User: The target is nitrogen fixation protein NifX from Frankiaceae.

Target sequence: MLKIAFATGDGSAVDQHFGWCRRFDVYEVGPQGYRLYETRELGPAEEDEEDKIASRLAAVTDCAILNVSDIGGTAAAKVIKAQIYPMKVAKGTAIDGLLTKFVDVLAGSPPPWLRKILRAHSPQEAPAWTPATTGSSASDSATSTPTTMGGTA

Starting minibinder: QSLEELRREARRYYNRFMRYMAFWWRKAAEGKIPMTEEEKEFARLSEEEFDELKRKLKEAYEKLEAAQ

A model of the two together, with the target as the first chain:
Amino acid sequence: MLKIAFATGDGSAVDQHFGWCRRFDVYEVGPQGYRLYETRELGPAEEDEEDKIASRLAAVTDCAILNVSDIGGTAAAKVIKAQIYPMKVAKGTAIDGLLTKFVDVLAGSPPPWLRKILRAHSPQEAPAWTPATTGSSASDSATSTPTTMGGTA
Amino acid sequence: QSLEELRREARRYYNRFMRYMAFWWRKAAEGKIPMTEEEKEFARLSEEEFDELKRKLKEAYEKLEAAQ
């Protein structure tokens, strides 16, 4: 299980810049499915750049992966130093779509860097992490990576 | 090494790291996709090479912070 954060205004889509983010939704994600772990709300961004980076980082310090619509280089370096991997996704990307893809990737052949994250975040033994726990999540067992030639034009 | 060179170096590693992450996500989400030459390199990057990119990114920003 990995904790994955999503910078979101309303919980439906990633649409927030890391430094100005007012809300992170944190999910626990594994090869059999996902569940909402916590919704974390923050106050307005501090005026000082270092302070707003620190407060946002503190809100995601237990996460392995962070999804944002944008992040600056200084913030990204600090996040990476804390062993959190920032991913920029197009503003408005649906969170449930991203979650489904994370589940599929974890059930298939994760890239080397994701395998390293999994090893570094010692797996919680989760026998109850069986496919029967989420009635609306249809992608518990990975179909192979979908192959789409020129999918988005 | 001038401050300007440190900023350029840090930005180069930042951009490469972020493009690597974006490529991987697209590849995982869409499977087989058209790739640029840089993205073909990303697809072949070993774990050790990725760890080195991560290290270089962190070191570049540490040098930049120390110089400011």
């Amino acid at each position: 299980m990995l904790k994955i954060a999503f910078a979101t205004g309303d919980g439906s889509a990633v649409d927030q810049h890391f430094g100005w983010c007012r809300r992170f939704d944190v999910y626990e994600v594994g090869p059999q499915g996902y569940r909402l772990y916590e919704t974390r709300e923050l106050g307005p961004a501090e005026e000082d750049e270092e302070d707003k980076i620190a407060s946002r980082l503190a809100a995601v310090t237990d996460c392995a992966i962070l999804n944002v619509s944008d992040i600056g280089g200084t913030a990204a370096a600090k996040v990476i130093k804390a062993q959190i991997y920032p991913m920029k996704v197009a503003k408005g990307t649906a969170i449930d779509g991203l979650l489904t893809k994370f589940v599929d990737v974890l059930a298939g052949s994760p890239p080397p860097w994701l395998r390293k994250i999994l090893r570094a975040h010692s797996p919680q033994e989760a026998p109850a992490w069986t496919p029967a726990t989420t009635g609306s999540s249809a992608s518990d067992s990975a179909t192979s990576t979908p192959t789409t030639m020129g999918g988005t034009a | 090494q001038s401050l300007e060179e440190l900023r350029r170096e840090a930005r180069r590693y930042y951009n490469r790291f972020m493009r690597y992450m974006a490529f991987w996500w697209r590849k995982a989400a869409e499977g087989k996709i058209p790739m640029t030459e840089e993205e073909k390199e990303f697809a072949r990057l070993s774990e050790e090479e990725f760890d080195e990119l991560k290290r270089k990114l962190k070191e570049a920003y540490e040098k930049l912070e120390a110089a400011q």

Expert: However plausible, the structures and binding effects described here are predictions, not measurements.

User: Round 1 makes Phe17Ile, Glu30Thr and Glu47Tyr in the starting binder, our template. In helix 1, Phe17 rests on target Ile80, Tyr85 and Pro86, while Glu30 has no lasting contact; in helix 3, Glu47 meets target Pro112. Good or bad for predicted binding?

Expert: Very bad. Tyr47 reaches target Pro112 and Lys116, but Ile17 only grazes Ile80, and the binder shifts. Lost aromatic packing may be responsible, though no substitution is isolated.

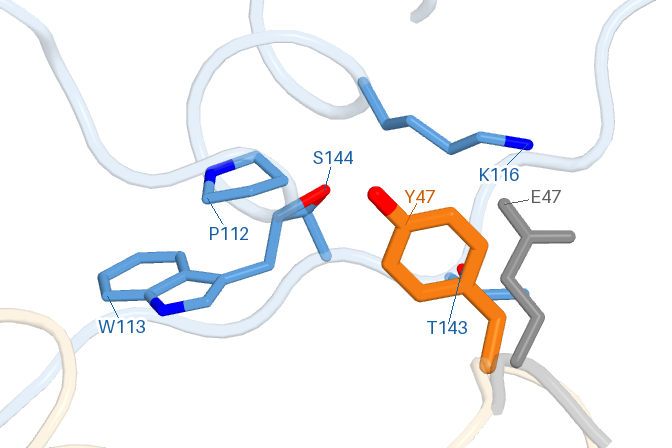
Glu47Tyr near target Pro112 and Lys116, with the old side chain gray, the new orange and target residues blue. The close-ups each come from a single predicted structure, whose polar contacts are dashed; the text goes by what most predictions agree on, which may be fewer bonds.

User: Round 2 tries Tyr14Gln, Glu30Met and Asp51Gln. Tyr14 hydrogen-bonds to the target's Ile71 backbone and covers Gly72, Gly73 and Ala76; Asp51 forms a salt bridge with target Lys116. Is predicted binding impaired?

Expert: Yes, severely. Gln14 touches target Ala76 and bonds to the Ala77 backbone instead, Gln51 hardly reaches target Lys116, and the pose moves. The tyrosine may be an anchor.

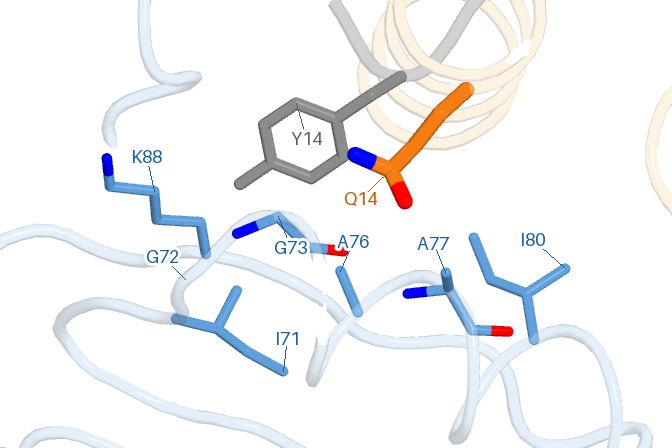
Tyr14Gln beside target Ile71, Ala76 and Ala77.

User: Round 3 combines Tyr14Phe, Glu47Arg and Phe50Ala. Phe50 lies against target Tyr85 and Trp113. How does this rank against the template?

Expert: Below it in predicted binding. Phe14 lacks the hydroxyl for the backbone bond, Arg47 approaches the target's similarly charged Arg119, and Ala50 loses contact. Any could contribute.

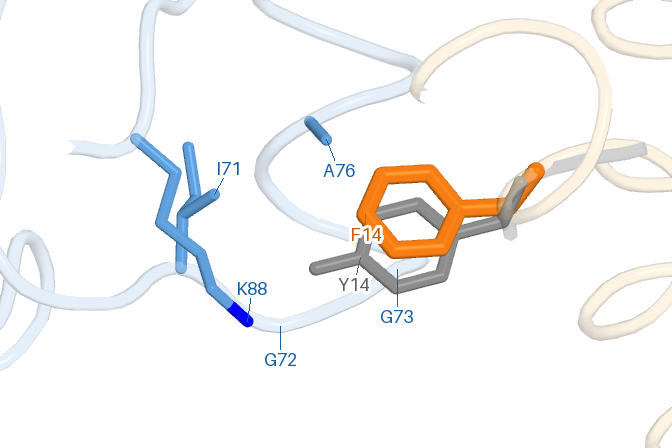
Tyr14Phe beside target Ile71, Gly73 and Ala76.

User: Round 4 is Phe17Tyr, at the ring over target Ile80, Tyr85 and Pro86. Evaluate its effect on affinity.

Expert: Predicted affinity increases, and this becomes the template. Tyr17 still meets target Ile80 and Pro86 and adds a hydrogen bond to the Pro86 backbone, the likely source of the gain.

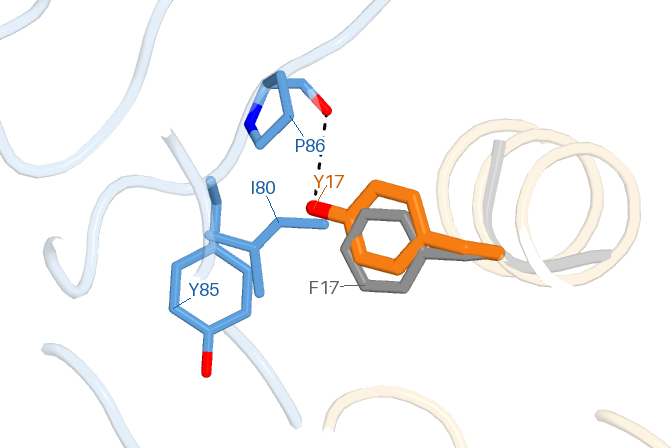
Phe17Tyr with target Ile80, Tyr85 and Pro86.

User: Round 5 is Lys58Val in helix 3, where the lysine leans on target Lys81. Good or bad?

Expert: Good for predicted binding, so Val58 stays. It contacts target Ala77, Ile80 and Lys81. An uncharged side chain probably suits this nonpolar patch better, especially beside a positive charge.

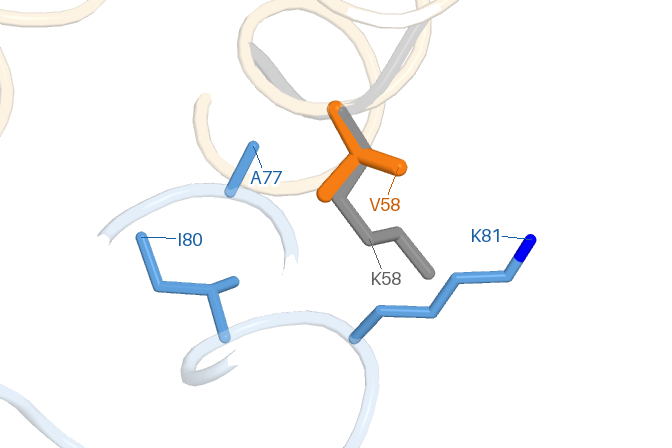
Lys58Val with target Ala77, Ile80 and Lys81.

User: Round 6 is Thr36Ser, in a loop without steady target contact. Is binding impaired?

Expert: No, it is predicted to be preserved. Ser36 also stays off the interface, and the template is unchanged.

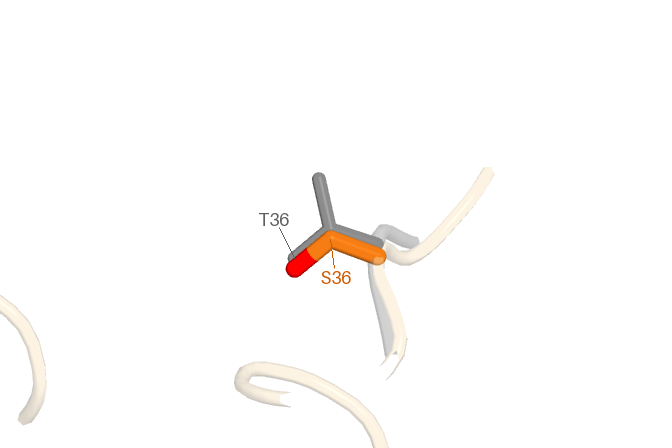
Thr36Ser, with no target residue close enough to draw.

User: Round 7 makes Asp51Gln alone, at the salt bridge to target Lys116. Where does it rank?

Expert: Level with the template in predicted binding, so Asp51 remains. Gln51 rests against target Lys116 without the bridge, suggesting that round 2's loss involves its other substitutions.

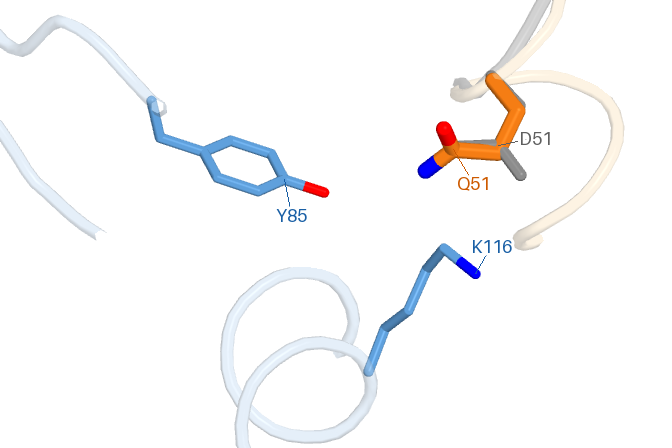
Asp51Gln near target Tyr85 and Lys116.

User: Round 8 is Trp25Met. This helix 1 tryptophan contacts target Met87, Leu98, Lys101 and Phe102. What happens to affinity?

Expert: No discernible change is predicted, and the template stands. Met25 keeps target Met87 and Phe102, apparently enough hydrophobic contact.

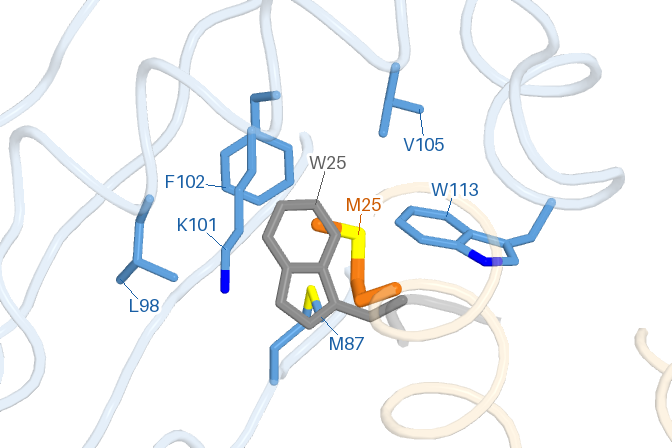
Trp25Met among target Met87, Leu98, Lys101 and Phe102.

User: Round 9 joins Trp25Met with Trp24Ser and Lys32Glu. Trp24 covers target Pro111, Pro112 and Trp113; loop residue Lys32 has no regular partner. Good or bad?

Expert: Good, by prediction, and all three enter the template. Ser24 touches target Pro111 and hydrogen-bonds to Trp113. Met25 now spans target Met87, Lys101, Phe102, Val105 and Trp113, while Glu32 stays free. A smaller neighbor may let the methionine settle, though the credit belongs to the combination.

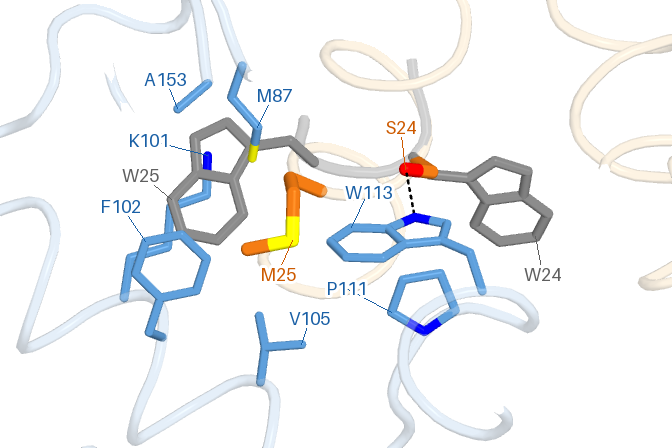
Trp24Ser and Trp25Met near target Met87, Val105, Pro111 and Trp113.

User: Round 10 is Val58Trp, over target Ala77, Ile80 and Lys81. Does binding suffer?

Expert: No, predicted binding holds. Trp58 meets the same residues, so extra bulk seems to add nothing. Val58 stays.

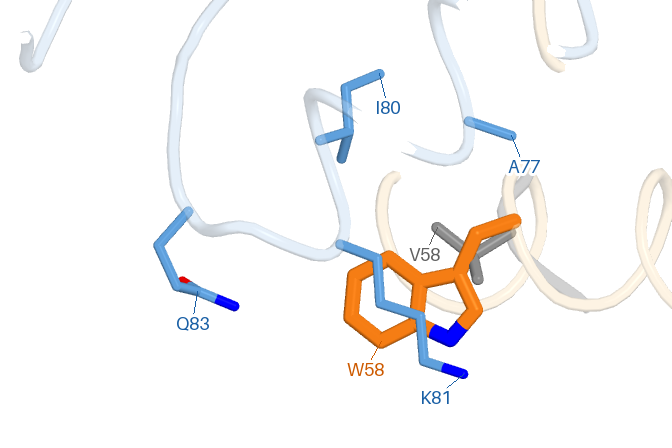
Val58Trp beside target Ala77, Ile80 and Lys81.

User: Round 11 brings Ala22Glu, Met25Trp and Tyr61Phe. Ala22 has no stable contact, Met25 occupies the patch around target Phe102, and Tyr61 lies along target Gly73, Thr74 and Ala77. How does it rank?

Expert: Level in predicted binding, leaving the template unchanged. Glu22 finds no partner, Trp25 covers much the same patch, and Phe61 keeps the tyrosine's contacts, suggesting that this hydroxyl is dispensable.

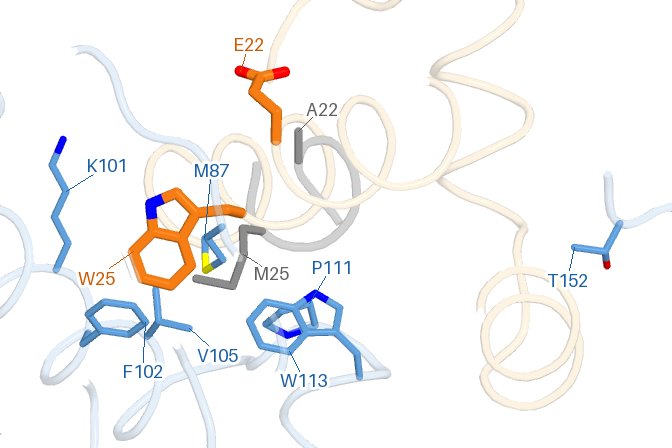
Met25Trp and Ala22Glu with target Met87, Lys101, Phe102 and Val105.

User: Round 12 makes Met21Ile, Lys54Trp and Val58Met. Met21 touches target Tyr85, Met87 and Trp113; Lys54 lies across target Ile80 and Tyr85, hydrogen-bonding to the latter. Evaluate the effect on affinity.

Expert: Predicted affinity decreases. Ile21 loses target Tyr85, Trp54 reaches target Gln83 but gives up the hydrogen bond, and Met58 misses target Ala77. A poorer fit around that tyrosine is plausible, but the effects cannot be separated.

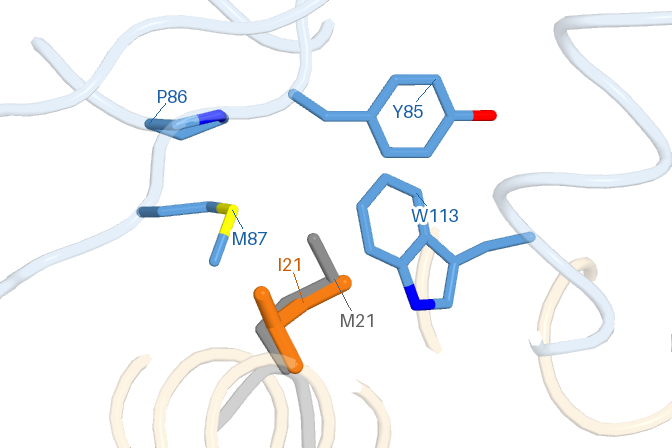
Met21Ile near target Tyr85, Met87 and Trp113.

User: Round 13 is Ser24Leu, replacing the serine that touches target Pro111 and bonds to Trp113. Good or bad?

Expert: Bad for predicted binding. Leu24 touches target Trp113 without a hydrogen bond, and binder Met25 loses target Val105 and Trp113. Serine's small size and hydroxyl probably both help.

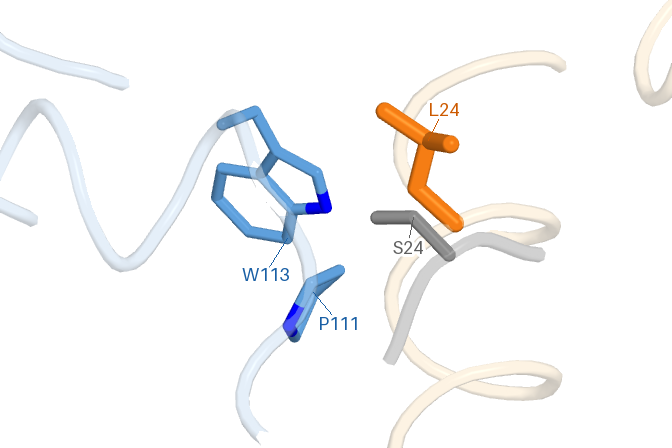
Ser24Leu beside target Pro111 and Trp113.

User: Round 14 is Val58Tyr, again facing target Ala77, Ile80 and Lys81. Is binding impaired?

Expert: No, it is expected to hold, although Tyr58 misses target Ile80 and binder Glu65 loses its salt bridge to target Lys78. The position seems tolerant; Val58 remains.

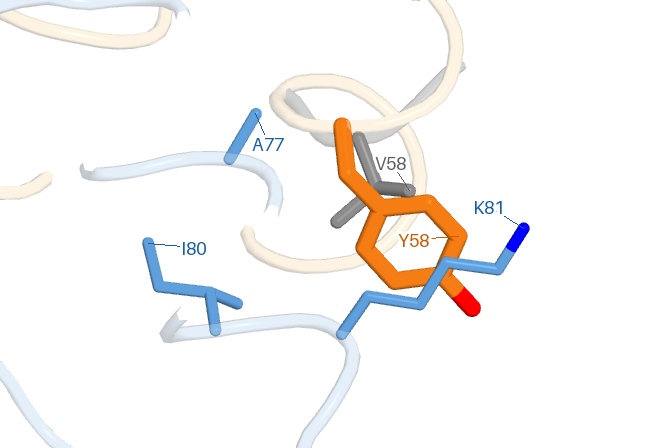
Val58Tyr with target Ala77, Ile80 and Lys81.

User: Round 15 takes Ala22Glu alone, at a helix 1 position without a target partner. Where does it rank?

Expert: Level with the template in predicted binding, and it is not kept. Glu22 makes no lasting contact either.

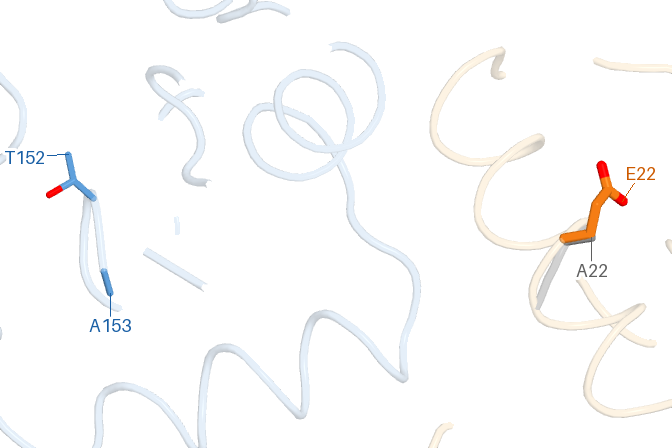
Ala22Glu near target Thr152 and Ala153.

User: Round 16 combines Asp51Glu, Lys54Tyr and Val58Trp, whose current partners include target Lys116, Tyr85 and Ile80, respectively. What is the effect on affinity?

Expert: Computed affinity falls. Glu51 keeps the salt bridge and Trp58 its packing; Tyr54 reaches target Trp113 but makes no hydrogen bond to Tyr85. That loss echoes round 12 and may matter, though position 54 never changes alone.

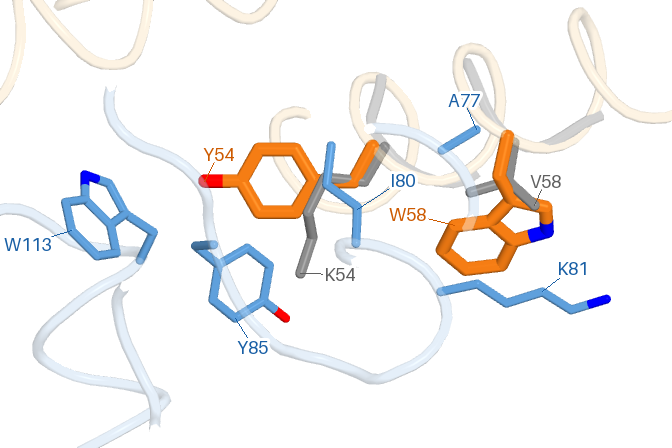
Lys54Tyr and Val58Trp with target Ile80, Lys81, Tyr85 and Trp113.

User: Round 17 makes Lys27Leu in helix 1 and Pro34Glu and Leu45Met at loop positions. Only Leu45 brushes the target, at Pro112. Good or bad?

Expert: Neither, by prediction, probably because all three are peripheral. Met45 likewise skims target Pro112, and the others stay clear.

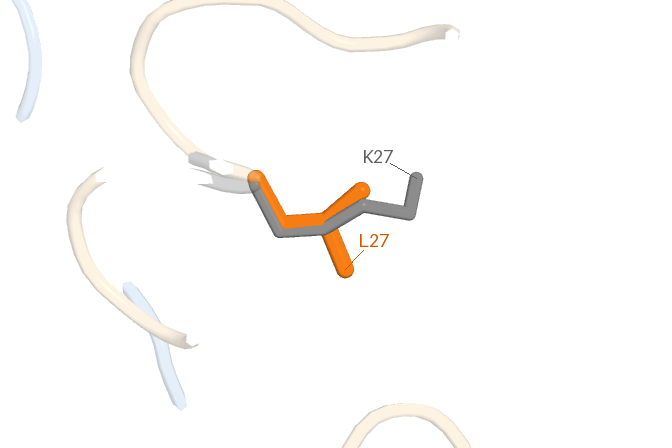
Lys27Leu, with no target residue near enough to show.

User: Which design ranks highest overall?

Expert: The round 9 template, carrying Phe17Tyr, Trp24Ser, Trp25Met, Lys32Glu and Lys58Val. Its interface is confidently modelled, and its predicted binding is far better than the start's.

Final sequence: QSLEELRREARRYYNRYMRYMAFSMRKAAEGEIPMTEEEKEFARLSEEEFDELKRKLVEAYEKLEAAQ

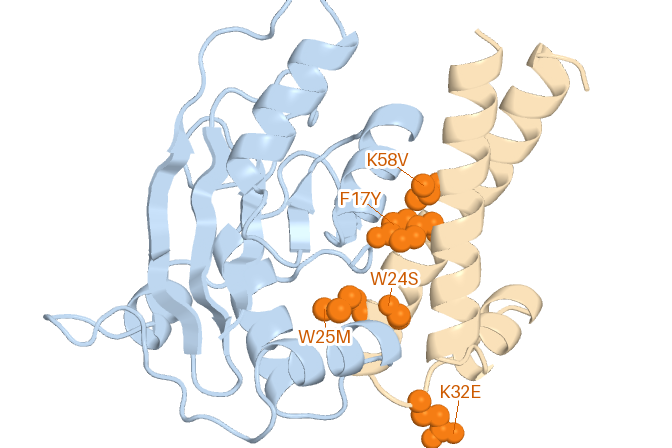
The final complex, with the target pale blue, the binder pale orange and substituted side chains as orange spheres.

User: What does this target want from a binder?

Expert: The predictions favor hydrophobic packing with well-placed hydrogen bonds. On binder helix 1, that means tyrosines at 14 and 17 bonding to the target backbone at Ile71 and Pro86, Met21 against target Tyr85 and Trp113, a small polar serine at 24, and methionine or tryptophan at 25.

On helix 3, they favor aromatic rings at 50 and 61, Lys54 bonding to target Tyr85, and an uncharged residue at 58 reaching target Ala77, where valine suffices. The evidence for binder positions 14, 21, 50, 54 and 61 comes only from combined substitutions.

The binder's Asp51 salt bridge appears optional, and peripheral substitutions on their own change little. The predictions argue against leucine at 24 and lysine at 58 and, less directly, against removing the rings at 14, 17 or 50, placing aromatics at 54, or putting a positive charge near target Arg119.